The starting design was a 64-residue helical minibinder against RimM, a bacterial ribosome maturation factor.

Target sequence: MKTDAQRQPLRAVAQIRKIFGVRGEMKIESYARTAEEFEQLDGLFLGTGEHDAVPCTIESVKMRGSEIYLKLTGVDDKTAADPLRGLYLMVEESRKKKLPEDRFYIDDLLGCSVKDEHGRLYGMIGAIDDYPAHRIYTVRTKKGPVMLPAVREFIVRVDMDARCVIIRPPDGLFDGEML

Starting sequence: MSYFELFRFLRRKGFSRNEIALAMAFISPIEIYLLKSGEISEEEFLKKVEEYLDKHFEEFKKRR

Predicted starting complex, target first:
Amino acid sequence: MKTDAQRQPLRAVAQIRKIFGVRGEMKIESYARTAEEFEQLDGLFLGTGEHDAVPCTIESVKMRGSEIYLKLTGVDDKTAADPLRGLYLMVEESRKKKLPEDRFYIDDLLGCSVKDEHGRLYGMIGAIDDYPAHRIYTVRTKKGPVMLPAVREFIVRVDMDARCVIIRPPDGLFDGEML
Amino acid sequence: MSYFELFRFLRRKGFSRNEIALAMAFISPIEIYLLKSGEISEEEFLKKVEEYLDKHFEEFKKRR
Repeated sequence: MKTDAQRQPLRAVAQIRKIFGVRGEMKIESYARTAEEFEQLDGLFLGTGEHDAVPCTIESVKMRGSEIYLKLTGVDDKTAADPLRGLYLMVEESRKKKLPEDRFYIDDLLGCSVKDEHGRLYGMIGAIDDYPAHRIYTVRTKKGPVMLPAVREFIVRVDMDARCVIIRPPDGLFDGEML
Repeated sequence: MSYFELFRFLRRKGFSRNEIALAMAFISPIEIYLLKSGEISEEEFLKKVEEYLDKHFEEFKKRR
């Protein structure tokens, strides 16, 4: 088991050049990718480099002549888009390491135990709901259901052989009786 | 800003853990970036959080 912090390097694939229209569309300069290739990408990041990169999700991609315009989730108007000029779109060099929770069907995750890295059992997944930015796992605990947002900082890994999701929750989330 | 820091920030602003979890499911990482960089204020960010909750979380609506 090598779950150490060996992170995938990021590679820039485009730069945001211009804001287009009023709904947050942005012209990009692509470094060798077509609009169709951008639509197929997962694991996109936005930033000036690896140290400040944040995940992002493409909502749509359009071609206008030779120019590529894209819309990102959460960037809905010119005010939100304007500060993004000059930032790079980046991808992980290998996407296989980004698939654990995004590749599992909801039925496969229901009933999985939820534990922390030290083996503390919080409960079992009783519901999973998709939302625009992240999934929410509803964890059935002795003190009732707890909504766990499936953000990377909180989800360490999914071990389907053990039917277990290993988490690192923020203080106060699972402190029900313990709240 | 990490998601741990965001959780603590929203708790200090009076949101319940369930409200925060739902808000995190709607808040894009780009909106967090804009808050951290100062491109939007805390007040503007919290207004977005309340809009997300108002539209999508019946429990939050009942507590207002």

All structures and binding outcomes here are predictions from computer models, not measurements.

The binder's first helix laid Y3, F4 and F7 along a target surface that included V151, E153, F154 and P170. Its second helix, from R17 to F26, ran past the target's L173, M147 and P149 to the loop spanning Y131 to H134. Its third helix set I30 among the target's L46, C56, L72, V75 and L84. This design was the first running best.

## Design 1

The first mutations were F7→M + L22→I + A25→D. F7 had rested on the target's P170, G172 and L173, and L22 on Y131. A25 had touched Y131 and I136 while forming backbone hydrogen bonds with A133 and H134.

The variant was predicted to be a far weaker binder than the running best, and it could not be placed reliably. A charged aspartate may have been hard to bury where the two backbones met, though the other mutations could have contributed.

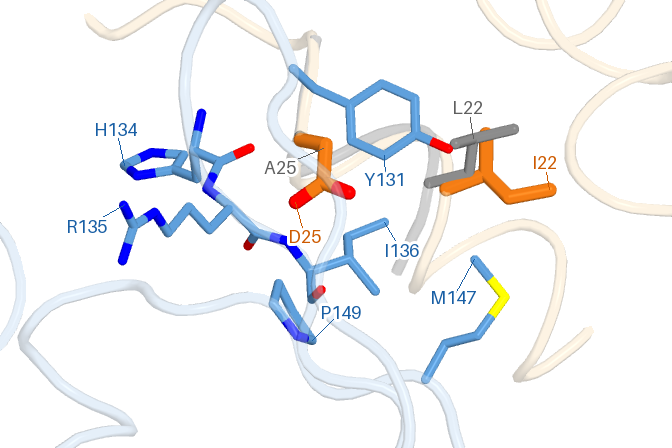
A25→D and L22→I, laid onto the earlier design's pose near the target's Y131, I136 and M147, with old side chains gray, new ones orange and target residues blue. Throughout, dashed lines are the polar contacts of just the one model drawn; only those that persist from model to model count as bonds in the text.

## Design 2

Next came Y3→F + E39→G. Y3 had hydrogen-bonded to the target's H134 and lain against V151, E153 and F154. E39, in a loop, had touched P83.

This variant was expected to bind less tightly than the running best. F3 kept the ring contacts but had no hydroxyl to offer H134, and G39 only grazed the target. The binder's A25 also lost its backbone bond to H134, so either a looser hold on that loop or the lost contact at P83 may have mattered.

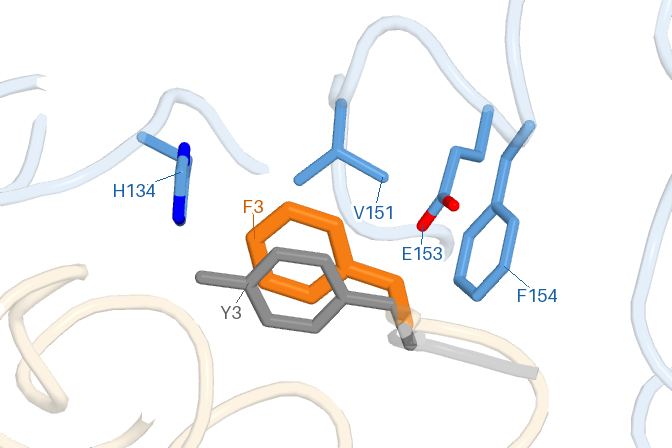
Y3→F beside the target's H134, V151, E153 and F154.

## Design 3

Y3→F + F4→M changed Y3, the partner of the target's H134, along with F4, which had covered E153, F154, R168 and P170.

Together they made for a worse predicted binder, with no dependable pose. Both designs carrying F3 had fallen behind, hinting that tyrosine was preferable, although neither tested it alone.

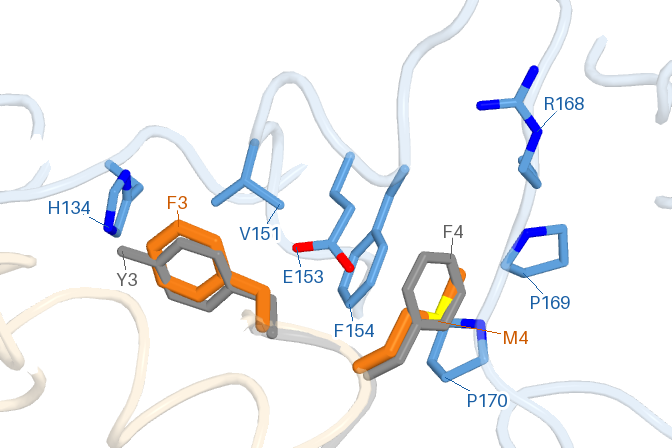
Y3→F and F4→M near the target's H134, E153, F154 and P170.

## Design 4

In M24→L + E31→L, the old methionine had contacted the target's P149 and F154, while the glutamate had only brushed G74.

The variant was modelled as about equal in strength to the running best. Both leucines made only slight contact. The binder's Y3 and A25 lost their hydrogen bonds to H134, while its K48 gained a salt bridge with the target's D77. Gains may have offset losses, and losing the H134 bonds was evidently not always costly.

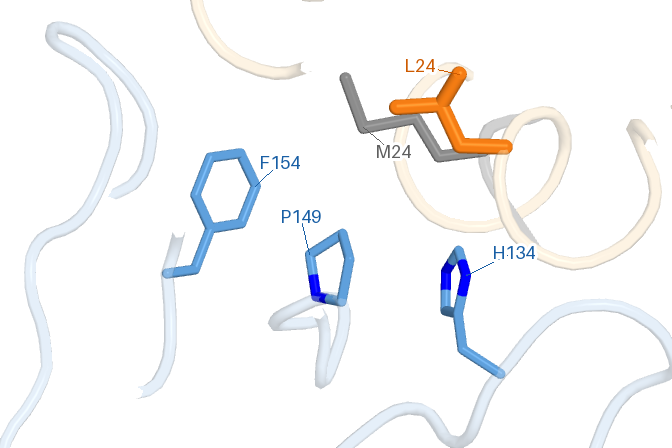
M24→L with the target's H134, P149 and F154.

## Design 5

Y3→I + N18→Q + A25→I replaced the tyrosine at the target's H134, the asparagine against M147 and the alanine beside Y131 and I136.

Predicted binding was far weaker, and no trustworthy pose emerged. As in design 1, a larger residue occupied position 25, suggesting crowding against the target loop. Removing the ring at position 3 was another possible cause.

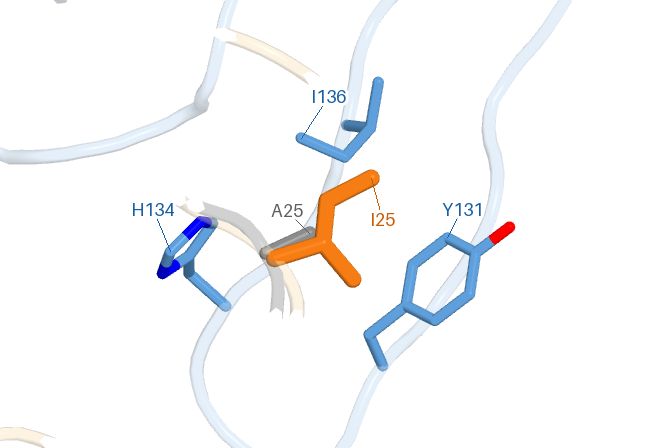
A25→I near the target's Y131, H134 and I136.

## Design 6

A25→G + K36→E removed the methyl group that had touched the target's Y131 and I136, and reversed the charge of a residue with no steady target contact.

The pair made for a better predicted binder, and both were carried into the new running best. G25 kept the backbone bonds to A133 and H134, while the binder's Y3 and M24 made additional contact with H134. E36 stayed clear of the target. Glycine usually destabilizes a helix, but here it may have let the backbones fit more closely. A contribution from E36 could not be excluded.

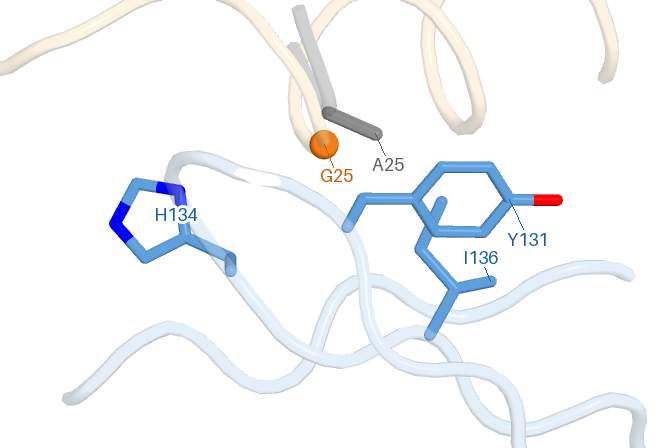
A25→G beside the target's Y131, H134 and I136.

## Design 7

The next pair was R17→W + F26→K. R17 had touched the target's L173, hydrogen-bonded to its backbone and formed a salt bridge with D175. F26 had lain against Y131 and P132.

The variant was computed to be much weaker than the running best, and its placement was uncertain. Lysine would be a poor substitute for an aromatic face against tyrosine and proline rings, but this design alone could not separate the two mutations.

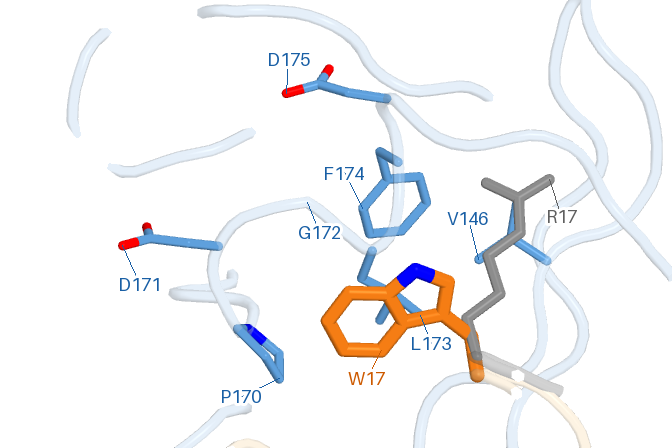
R17→W near the target's G172, L173 and D175.

## Design 8

F4→S + R17→W replaced the ring over the target's E153, F154, R168 and P170, and the arginine at L173 and D175.

This variant was expected to bind about as tightly as the running best, which stayed unchanged. S4 hydrogen-bonded to E153, W17 lay against G172 and L173, and the binder's F7 shifted from those two residues toward P149 and F154. Tryptophan could therefore be accommodated, which cast suspicion on K26 in design 7.

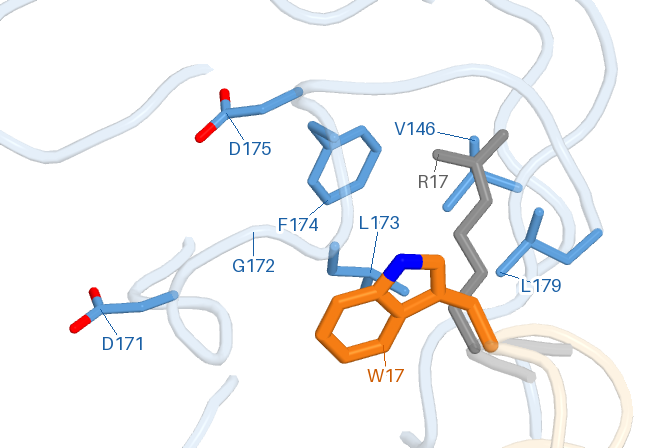
R17→W with the target's G172, L173 and D175.

## Design 9

In L22→Y + E39→N, the old leucine had touched the target's Y131 and M147, and the glutamate had touched P83.

The mutations made for a worse predicted binder. Both new residues kept the same partners, so the contacts did not explain the decline.

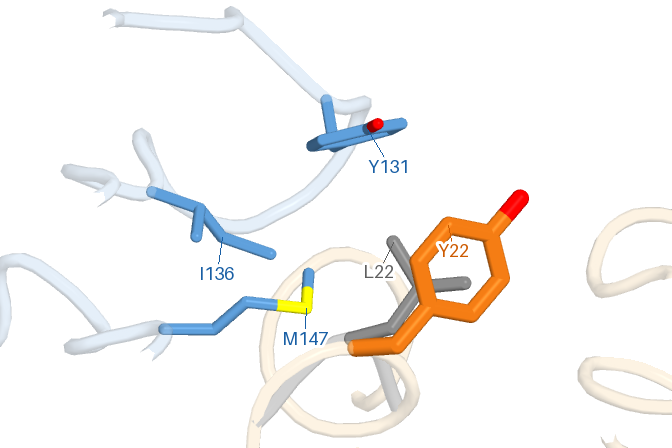
L22→Y among the target's Y131, I136 and M147.

## Design 10

R17→W + A21→S again replaced the arginine at the target's L173 and D175, this time with the alanine that had rested on M147 and P149.

The variant was predicted to be the stronger binder and became the running best, keeping both mutations. S21 preserved the alanine's contacts and added a hydrogen bond to the backbone of M147. W17 touched G172, L173 and E177 and bonded to the backbone of G172, while the binder's R11 gained a salt bridge with E177. Serine plausibly suited this spot by reaching a strand's backbone with little added bulk, although it was not tested without W17.

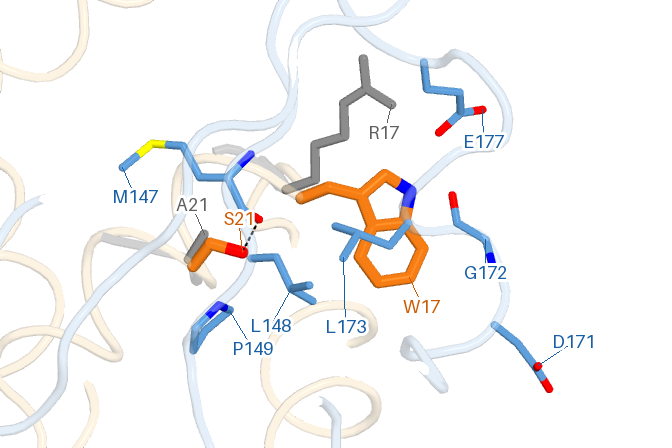
R17→W and A21→S near the target's M147, P149, G172, L173 and E177.

## Design 11

The mutations were F4→S + M24→L + S37→T. F4 had bonded to the target's E153 through its backbone and covered E153, F154 and R168 to P170. M24 had touched P149, and S37 had no steady partner.

Modelled binding was tighter, and all three entered the running best. S4 kept the backbone bond and added a side-chain hydrogen bond to E153. L24 retained P149 and bonded through its backbone to H134. T37 made no steady contact, and W17 lost its bond to G172. S4 and L24 had each appeared in a neutral design, so their value may have depended on the accompanying mutations.

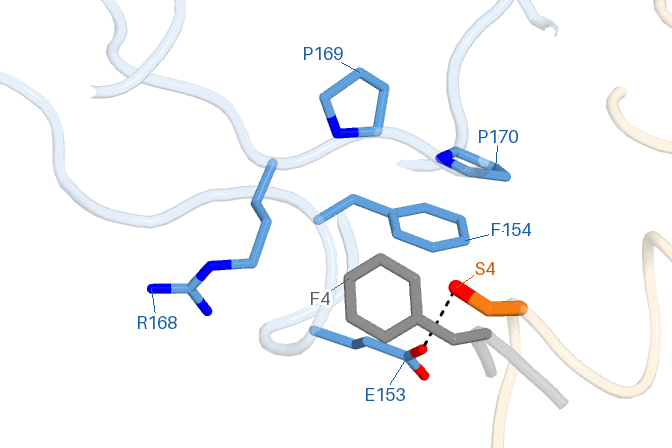
F4→S beside the target's E153, F154, R168 and P170.

## Design 12

I32→T + L35→F changed two residues in the third helix, neither of which had steadily touched the target.

The result was a far worse predicted binder. The new residues also made no steady contact, but the binder's K48 lost a salt bridge with the target's D76, and N18 gained a bond to the backbone of P145. These shifts hardly explained so large a drop, and disturbed packing within the binder was one possibility.

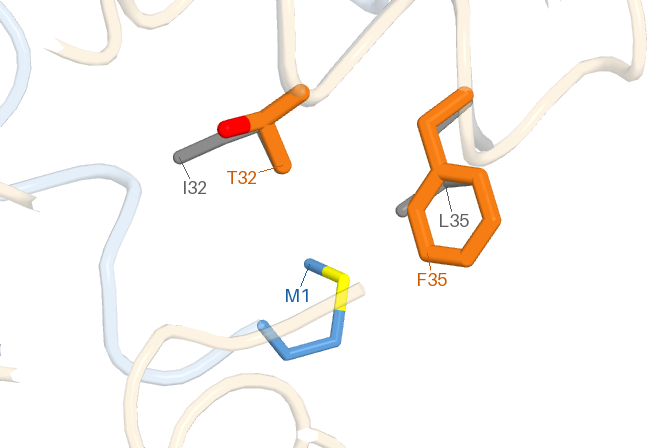
I32→T and L35→F, shown with the target's M1.

## Design 13

In F7→Y + F26→K, F7 had lain on the target's P149, F154 and P170, and F26 on Y131 and P132.

The variant was computed to be far weaker than the running best. Y7 kept its partners, but K26 lost P132. Although W17 and N18 gained hydrogen bonds, the binder's S21 and L24 lost P149, and Y3 lost its bond to H134. This second large decline with K26 suggested that the ring there helped seat the helix.

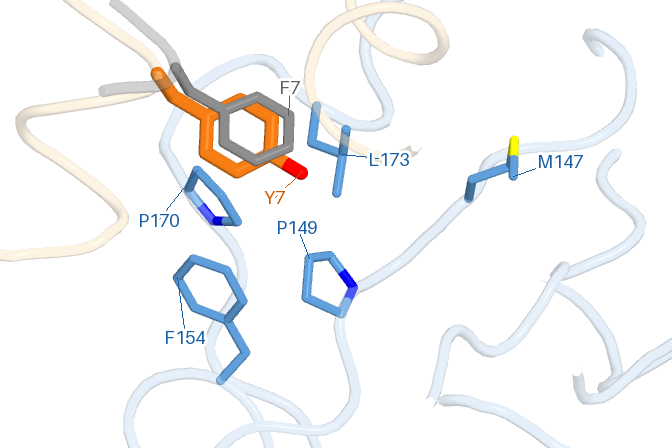
F7→Y near the target's P149, F154 and P170.

## Design 14

Next came I30→V + E31→P + R64→K. I30 had nestled among the target's L46, C56, L72 and V75. E31 had touched G74, close to the like-charged D76, and R64 had no steady contact.

Binding was expected to be much weaker, and the model found no reliable pose. Valine may have underfilled the hydrophobic patch, or proline may have distorted the helix.

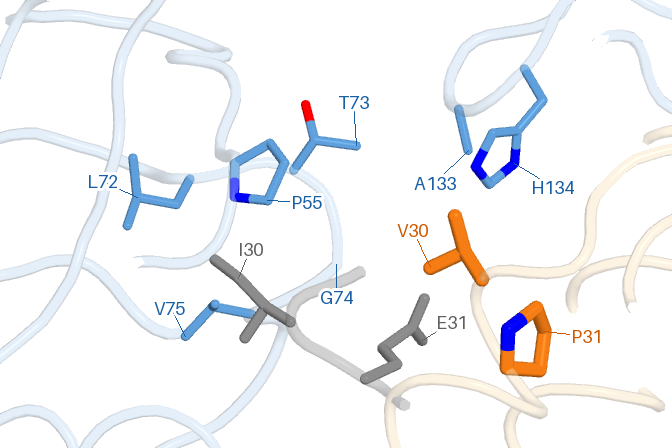
I30→V and E31→P, laid onto the earlier design's pose near the target's L72, G74 and V75.

## Design 15

F7→Y + E39→D added a hydroxyl to the ring on the target's P149, F154 and P170, and shortened the side chain at P83.

They made for a worse predicted binder. Y7 lost P149, D39 still touched P83, and N18 gained a bond to the backbone of P145. The hydroxyl may have suited this nonpolar surface poorly, though D39 could share the responsibility. The smaller decline than in design 13 again pointed toward K26 there.

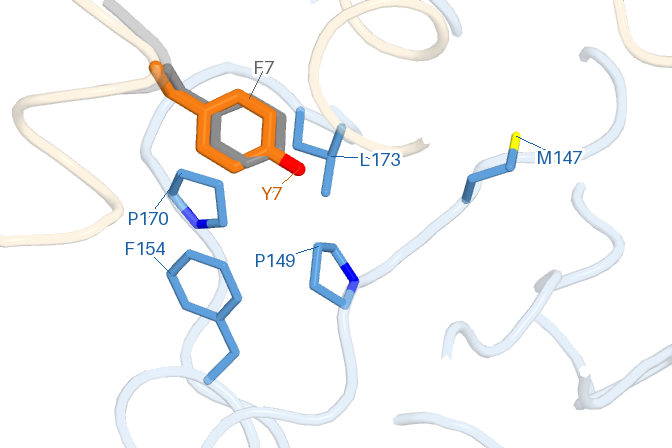
F7→Y with the target's P149, F154 and P170.

## What the target favored

The overall best was design 11, carrying F4→S + R17→W + A21→S + M24→L + A25→G + K36→E + S37→T. It had a confidently modelled interface and was predicted to bind far better than the start.

Final sequence: MSYSELFRFLRRKGFSWNEISLALGFISPIEIYLLETGEISEEEFLKKVEEYLDKHFEEFKKRR

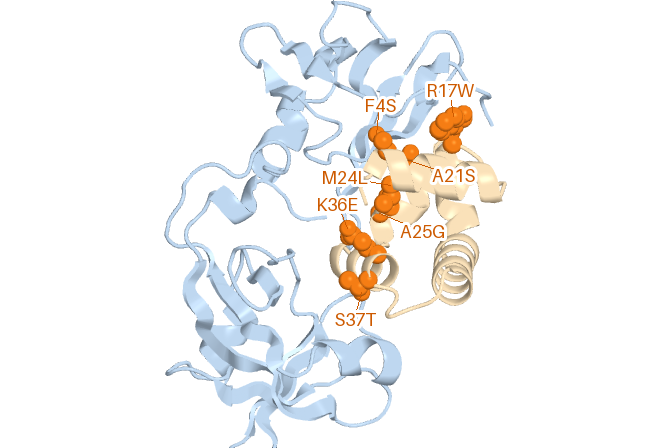
The final complex, with the target pale blue, the binder pale orange and side chains that differ from the start as orange spheres.

Since mutations always came in groups, preferences at single positions remained inferences. The predictions favored small residues where the binder approached the target's backbone: glycine at 25 against the A133 loop, and serine at 21 to hydrogen-bond with M147. Serine also served at 4, beside E153.

Around these, they favored aromatic and nonpolar side chains: Y3 at the target's H134 and F154, F7 and L24 at P149, W17 at L173, L22 and F26 at Y131, and I30 in the patch around L46 and V75. The binder's R11 and K48 supplied positive charges for the target's E177 and D76.

The predictions argued most against larger residues at 25, lysine at 26, and the combinations altering 30 and 31 or 32 and 35, even though the latter pair made no steady target contact. Replacing Y3, F7, L22 or E39 also always accompanied weaker predicted binding.